# Editing a minibinder against a Frog virus 3 RNase III domain

A lone tryptophan stands among many phenylalanines and tyrosines at a mostly helical site on the RNase III domain of putative ribonuclease 3 from Frog virus 3. All structures and binding outcomes described here are computed, not measured in a laboratory.

Target sequence: AKSVKDKYIPVIVGRRDLWNKVFTPKSVNPDDNYEALEIVGDGVASYFFPSYFLKRFPQLNSPKGVKTVARLKIYYGSKKSFSSIADSLGFWKFIRSGPVPVNPSTRESLLEDTFEAFLGAVCMAVD

Starting binder, 92 residues: MRRRFSLLDDDDDDDYRSLADLIVLVVVGVFYPPADDDDDDASELVDELLELASGGDEEAYEEDLREFREAYDEATDIVHEILHRLLEEDLQ

Folding the sequences together gives this model.
Amino acid sequence: AKSVKDKYIPVIVGRRDLWNKVFTPKSVNPDDNYEALEIVGDGVASYFFPSYFLKRFPQLNSPKGVKTVARLKIYYGSKKSFSSIADSLGFWKFIRSGPVPVNPSTRESLLEDTFEAFLGAVCMAVD
Amino acid sequence: MRRRFSLLDDDDDDDYRSLADLIVLVVVGVFYPPADDDDDDASELVDELLELASGGDEEAYEEDLREFREAYDEATDIVHEILHRLLEEDLQ
């Protein structure tokens, strides 16, 4: 049987219409950028995070477990968390730059938005 | 036609569902490794989650921790493979 990488990655990467947008901030192209994919990706993270933990660990289906999963979901979905994940994955060098210099706050927002857009693109590509 | 992704379909398509789960685990990168000095609160929540998940069984806790480490590494590899292939296409 083929691995996940062999089966799905070519399909995902082949959606060039999506990948042309993922790494394009609004400041670079206001009419064709990552914002729609970002909306999808926010939903992807919000659904799959709790779904994974509650399915894999049935013991978390309790008042205490649900509370812990909910708190992790909120913390995990924070700007700091998403931007840190994106940075560690190497997204920064893929994000198209505009004419305006980037300060630390803007860098953080671009990383967060692009990470969500990435998730959105992956999920739409395999739909 | 579904409005949500069909990644949760549990017919014999485990590879497809596993990819989605691994992508979501990449999203929990702060969860593991929990070594960001600025996120002591996240580390405490991760410890609490794993204690609840293991039911206090030390052997189960260690196995769950190993599972997350392996899953995170695999998810990271998948993301890097996607990025690598995107770079190759841009060089054409």

Edits always refer to the binder. Each variant is built on the running best, initially the starting design, and compared with it.

## 1. F5H and Y16R

Problem: Binder loop residues F5 and Y16 graze target D127 and Y8, respectively. What do F5H and Y16R do?

Solution: The pair is predicted to be neutral and is not kept. H5 has no lasting contact, while R16 still grazes target Y8. Neither original ring seems to contribute much.

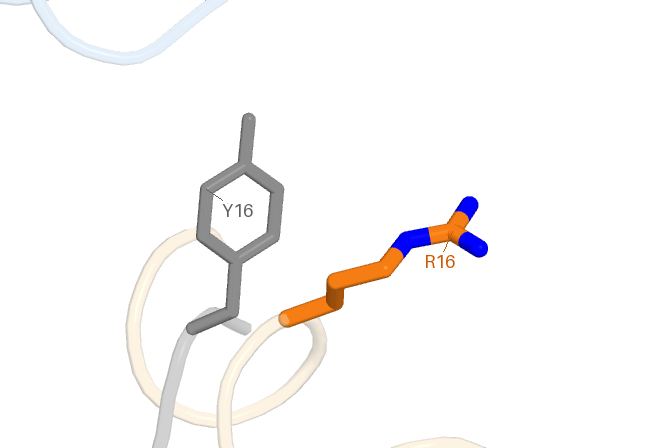
Y16R, with the old binder overlaid on the new pose, the old side chain gray and the new one orange; target residues, blue in other close-ups, are too distant to appear. Dashes in these pictures mark polar contacts in a single prediction; some don't hold up in repeat predictions, and the text doesn't count them.

## 2. I78L, L83R and E89L

Problem: In binder helix 3, I78 brushes target V4, K5 and I9, L83 rests on target F91 and F94, and E89 forms a salt bridge with target R16. How do I78L, L83R and E89L fare?

Solution: This variant is expected to be a much weaker binder and is dropped. L78 packs against target K5 and I9, and L89 trades its salt bridge for packing and a backbone hydrogen bond. R83 hydrogen-bonds to the backbone of target L89, as binder H80 no longer does, but brings charge beside two phenylalanines. That mismatch or the lost bridge may be responsible.

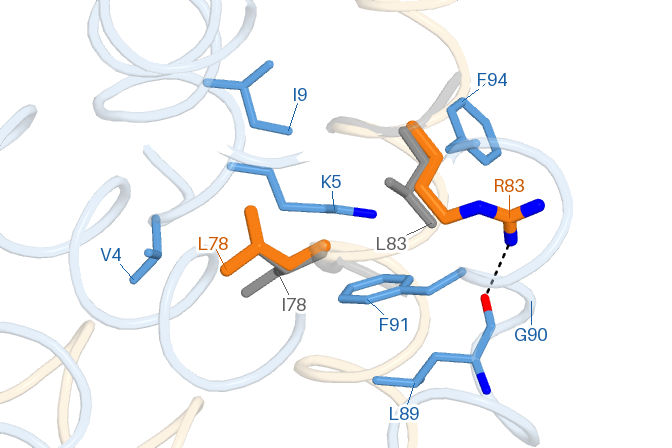
L83R and I78L, with target K5, I9, L89, F91 and F94.

## 3. L7Y and Y16F

Problem: In the binder's opening loop, L7 has no stable contact and Y16 skims target Y8. What follows from L7Y and Y16F?

Solution: Predicted binding is essentially unchanged, so the running best stands. Y7 finds no partner, and F16 only skims target Y8 and V126, suggesting that both positions are peripheral.

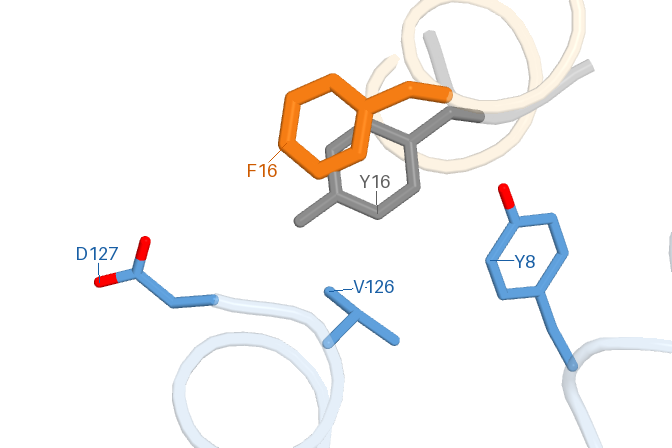
Y16F, with target Y8, V126 and D127.

## 4. L19E, L52Y and L83I

Problem: Three binder leucines, one per helix, meet the target: L19 at Y8, L52 at L60 and K64, and L83 at F91 and F94. What happens with L19E, L52Y and L83I?

Solution: The combination is predicted to be deleterious and is discarded. All three keep their partners and Y52 adds a hydrogen bond to target S62, but the pose shifts and hydrogen bonds to target Y75 and T68 disappear. Placing charged E19 against target Y8 and V126 may be costly, though no edit is isolated.

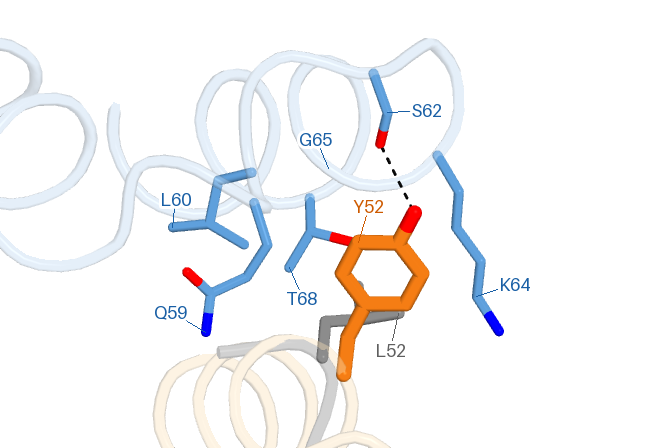
L52Y, with target L60, S62, K64 and G65.

## 5. A42I and L49D

Problem: In binder helix 2, A42 lies against target Y75, and L49 sits among target F53, L60 and L72. What is the effect of A42I and L49D?

Solution: A far weaker binder is expected, and neither edit is kept. I42 has no steady contact. D49 leaves the hydrophobic cluster for target T68 and a salt bridge with R71. That bridge probably cannot replace leucine's packing, although the added bulk at 42 may also matter.

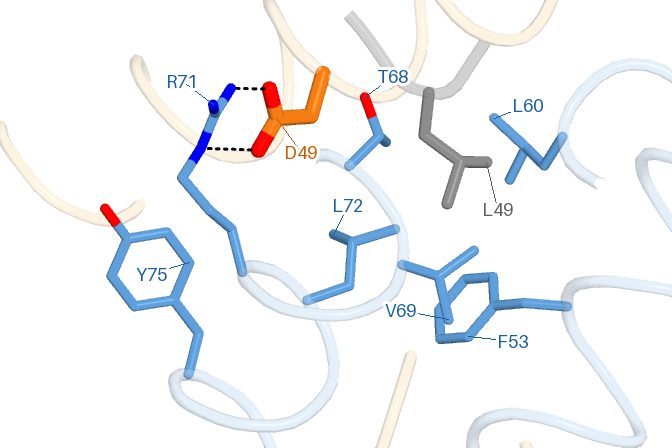
L49D, with target F53, L60, T68, R71 and L72.

## 6. V27T and D40P

Problem: V27 in binder helix 1 touches target Y76 and L119, with a backbone hydrogen bond to Y76. D40 in helix 2 has no steady partner. How do V27T and D40P compare?

Solution: They are predicted to be neutral and are left behind. T27 only brushes target L119, and P40 remains unengaged. The contacts do not explain why the lost packing costs so little.

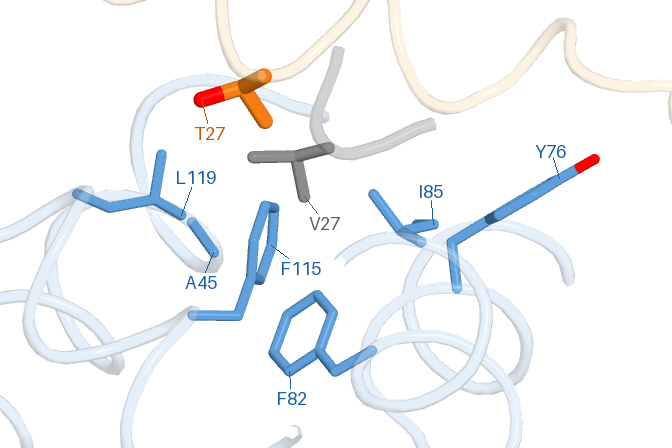
V27T, with target Y76, F115 and L119.

## 7. Y32L and D64Y

Problem: Y32 in binder helix 1 lacks a stable contact. D64 in helix 3 touches target F57 and forms a salt bridge with target R56. What comes of Y32L and D64Y?

Solution: The pair is predicted to be beneficial, and the variant becomes the running best. L32 reaches target F53, while Y64 stays against F57 without the bridge. The pose shifts, giving helix 1 new contacts with target Y8, V44 and V126. Broader hydrophobic packing is a plausible cause, but neither edit can take sole credit.

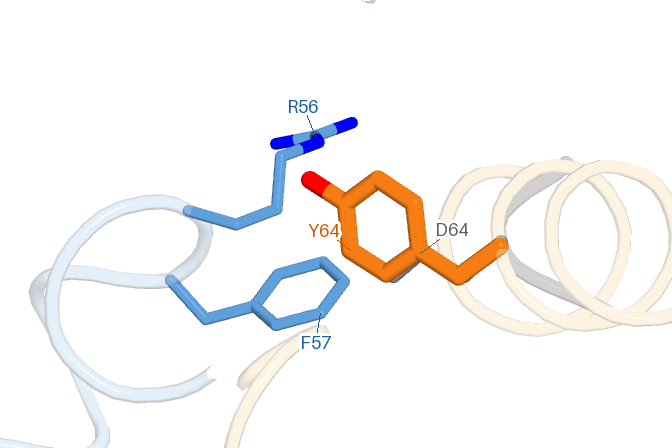
D64Y, with target R56 and F57.

## 8. R2Q and L45S

Problem: Binder loop residue R2 has no regular partner, while L45 in helix 2 leans on target R71 and L72. Where do R2Q and L45S lead?

Solution: The result is expected to be a weaker binder and is set aside. Neither new residue holds a contact, the pose moves, and helix 1 loses its recent gains. Since position 2 is unengaged either way, shrinking leucine to polar serine is the likelier cause.

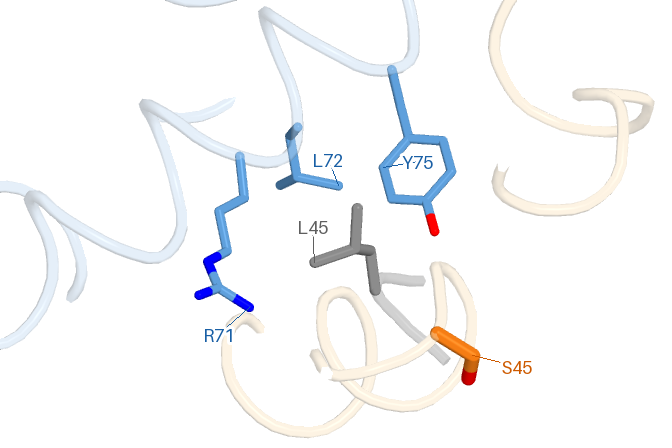
L45S, with target R71, L72 and Y75.

## 9. L22Y, L86Y and D90E

Problem: L22 in binder helix 1 meets target Y8. In helix 3, L86 touches target V13 and W19, and D90 pairs with target R16. What do L22Y, L86Y and D90E bring?

Solution: The predicted effect is neutral, and none is retained. Y22 spans target V4, Y8 and I12, Y86 spans target R16, W19, F23 and F94, and E90 preserves the salt bridge. Larger rings apparently fit here without a net gain.

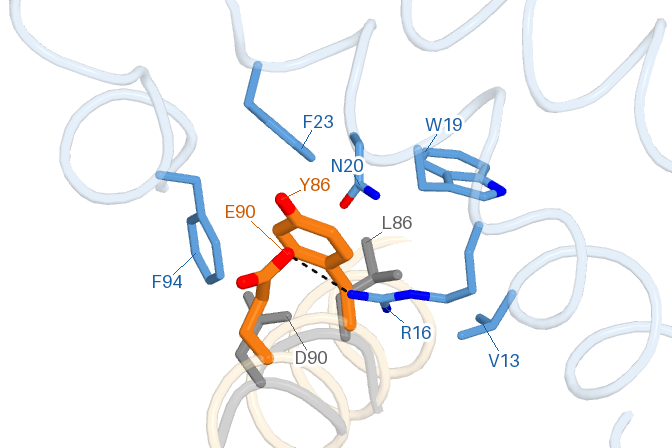
L86Y and D90E, with target R16, W19, F23 and F94.

## 10. L19P and A42G

Problem: L19, at the start of binder helix 1, contacts target Y8 and V126. A42 in helix 2 contacts target Y75. How does the design respond to L19P and A42G?

Solution: A stronger binder is expected, and both edits join the running best. P19 keeps both partners, while G42 only grazes target L72, Y75 and Y76. Binder F5, L7 and I23 gain contacts with target R56, Y52 and C123, respectively. Proline often suits a helix's first turn, and glycine may let helix 2 settle differently, but their contributions cannot be separated.

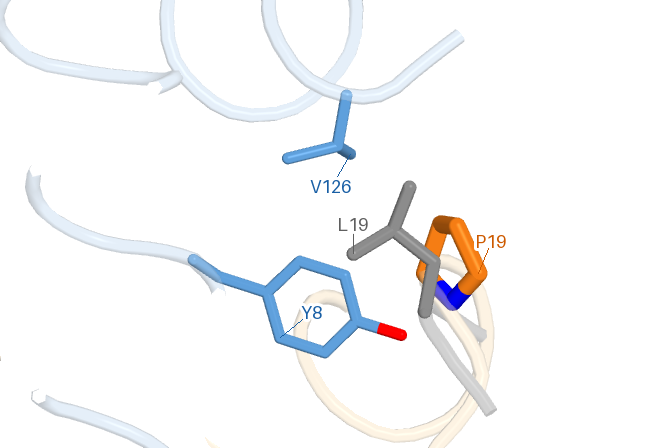
L19P, with target Y8 and V126.

## 11. S18N and L83M

Problem: Binder loop residue S18 brushes target Y8, and L83 in helix 3 nestles against target F23, F91 and F94. What results from S18N and L83M?

Solution: Little changes in predicted binding, so the running best stays. N18 has no lasting contact, and M83 lies against target G90, F91 and F94. Flexible, nonpolar methionine seems an adequate substitute for leucine here.

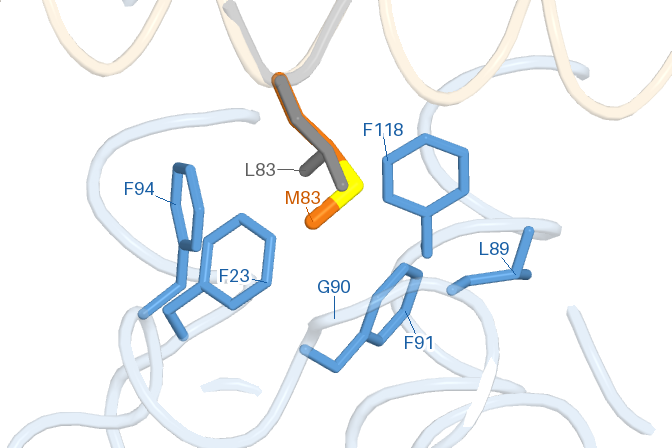
L83M, with target F23, G90, F91 and F94.

## 12. L7Y, I23A and V30T

Problem: Binder loop residue L7 now touches target Y52. In helix 1, I23 meets target F48, C123 and V126, and V30 meets target I85 and F115. How do L7Y, I23A and V30T turn out?

Solution: Together they are predicted to be neutral and are not adopted. Y7 disengages, A23 retains only target C123, and T30 makes just glancing contacts. Binder I82 gains target V13, but the contacts do not readily explain this tolerance.

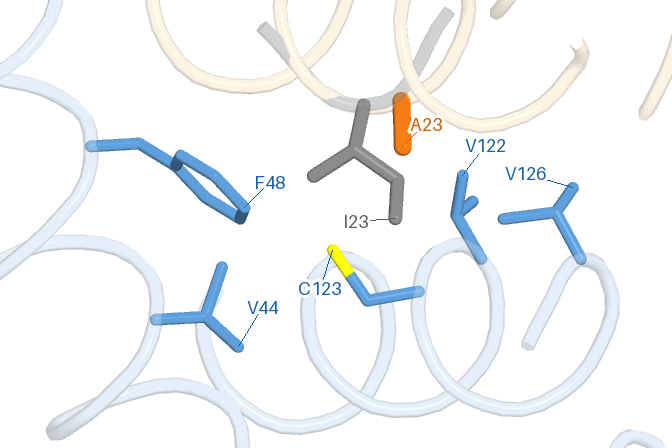
I23A, with target F48, C123 and V126.

## 13. V28L and Y64I

Problem: V28 in binder helix 1 sits against target Y52 and F53, and Y64 in helix 3 against target F57. What happens with V28L and Y64I?

Solution: These edits are predicted to be deleterious and are dropped. Both residues keep their partners, but the binder's opening loop loses contacts with target Y52, K55 and R56. Leucine may crowd position 28, or isoleucine may suit target F57 less well than an aromatic ring does.

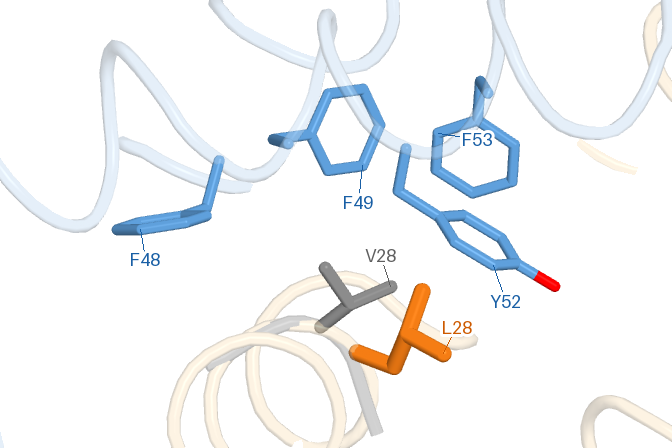
V28L, with target F48, F49, Y52 and F53.

## 14. V28M, Y64M and I82Y

Problem: Binder V28 again starts against target Y52 and F53, and Y64 against target F57. I82 in helix 3 lies among target I9, I12, W19 and F118. What do V28M, Y64M and I82Y do?

Solution: The variant is expected to be a much weaker binder and is discarded. The methionines keep the old partners, Y82 exchanges target I9 for V13, and the pose shifts, costing contacts with target Y8 and R56. Tyrosine may be too bulky or polar beside target W19, though positions 28 and 64 also changed in the previous predicted loss.

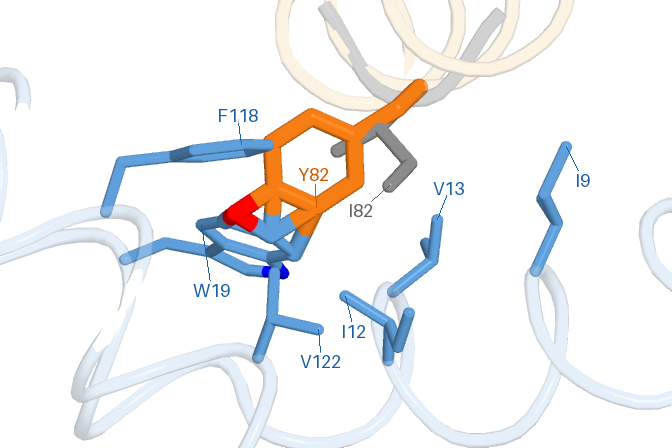
I82Y, with target I9, I12, V13, W19 and F118.

## 15. I23M, E48D and L83M

Problem: Across the binder's three helices, I23 touches target F48, C123 and V126, E48 hydrogen-bonds to target T68, and L83 meets target F23, F91 and F94. How do I23M, E48D and L83M fare?

Solution: The prediction is neutral, leaving the running best in place. M23 adds target V122, the shorter D48 hardly reaches T68, and M83 keeps F91 and F94. The methionines probably preserve the nonpolar packing, and the hydrogen bond seems dispensable or compensated.

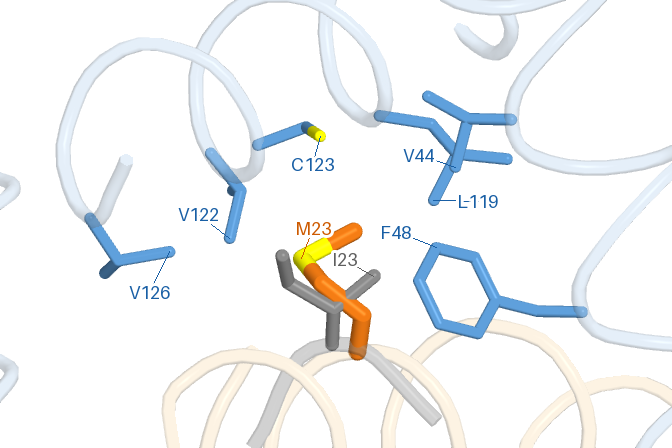
I23M, with target F48, V122, C123 and V126.

## 16. L7Y, F31M and P33R

Problem: F31 in binder helix 1 contacts target F49, Y76, F82, I85 and F115, with a backbone hydrogen bond to Y76. In the binder's loops, L7 touches target Y52 and P33 has no steady partner. What follows from L7Y, F31M and P33R?

Solution: The trio is predicted to be beneficial and enters the running best. M31 fits among target A45, F49, Y76, F82 and F115. R33 hydrogen-bonds to target S84 and S88 and lies along I85. Y7 holds no contact and appeared in two neutral variants, so the gain probably comes from arginine's reach, methionine's flexibility or both.

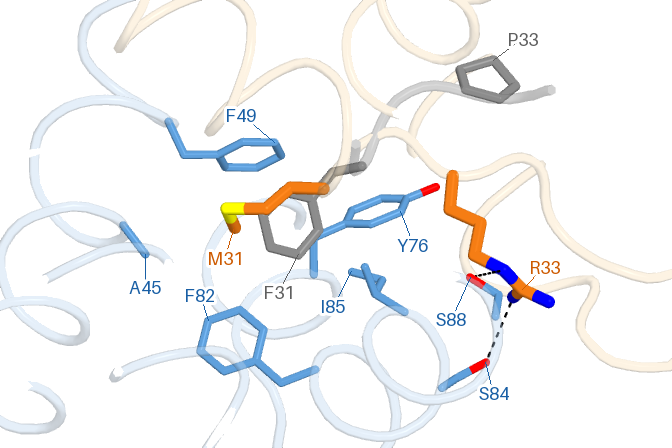
F31M and P33R, with target A45, F49, Y76, F82, S84, I85 and S88.

## The overall best design

Variant 16 carries L7Y, L19P, F31M, Y32L, P33R, A42G and D64Y. It is expected to be a much stronger binder than the starting design, and its interface is modelled with confidence.

Final sequence: MRRRFSYLDDDDDDDYRSPADLIVLVVVGVMLRPADDDDDDGSELVDELLELASGGDEEAYEEYLREFREAYDEATDIVHEILHRLLEEDLQ

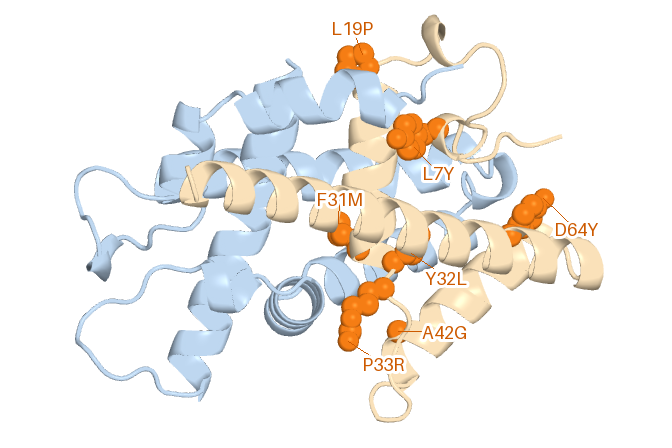
The whole final complex, with the target pale blue, the binder pale orange and side chains that differ from the start as orange spheres.

## What this target wants from a binder

The predictions favor hydrophobic packing from all three binder helices, though every variant combines edits, so single-position preferences are inferences. In helix 1, they favor compact V28 and nonpolar M31 and L32 around target F49. In helix 2, they favor leucines at 45 and 49 against target L72 and its neighbors. In helix 3, they favor aromatic Y64 on target F57, aliphatic I82 beside target W19, and leucine or methionine at 83 against target F91 and F94.

Around this core, the favored design has proline at 19, glycine at 42, an arginine at 33 reaching target S84 and S88, and a glutamate at 89 paired with target R16. Binder positions 16, 22, 23 and 86 appear tolerant of change. The predictions argue against charge at binder positions 19, 49 and 83, a small polar residue at 45, and extra bulk at 28, 42 and 82.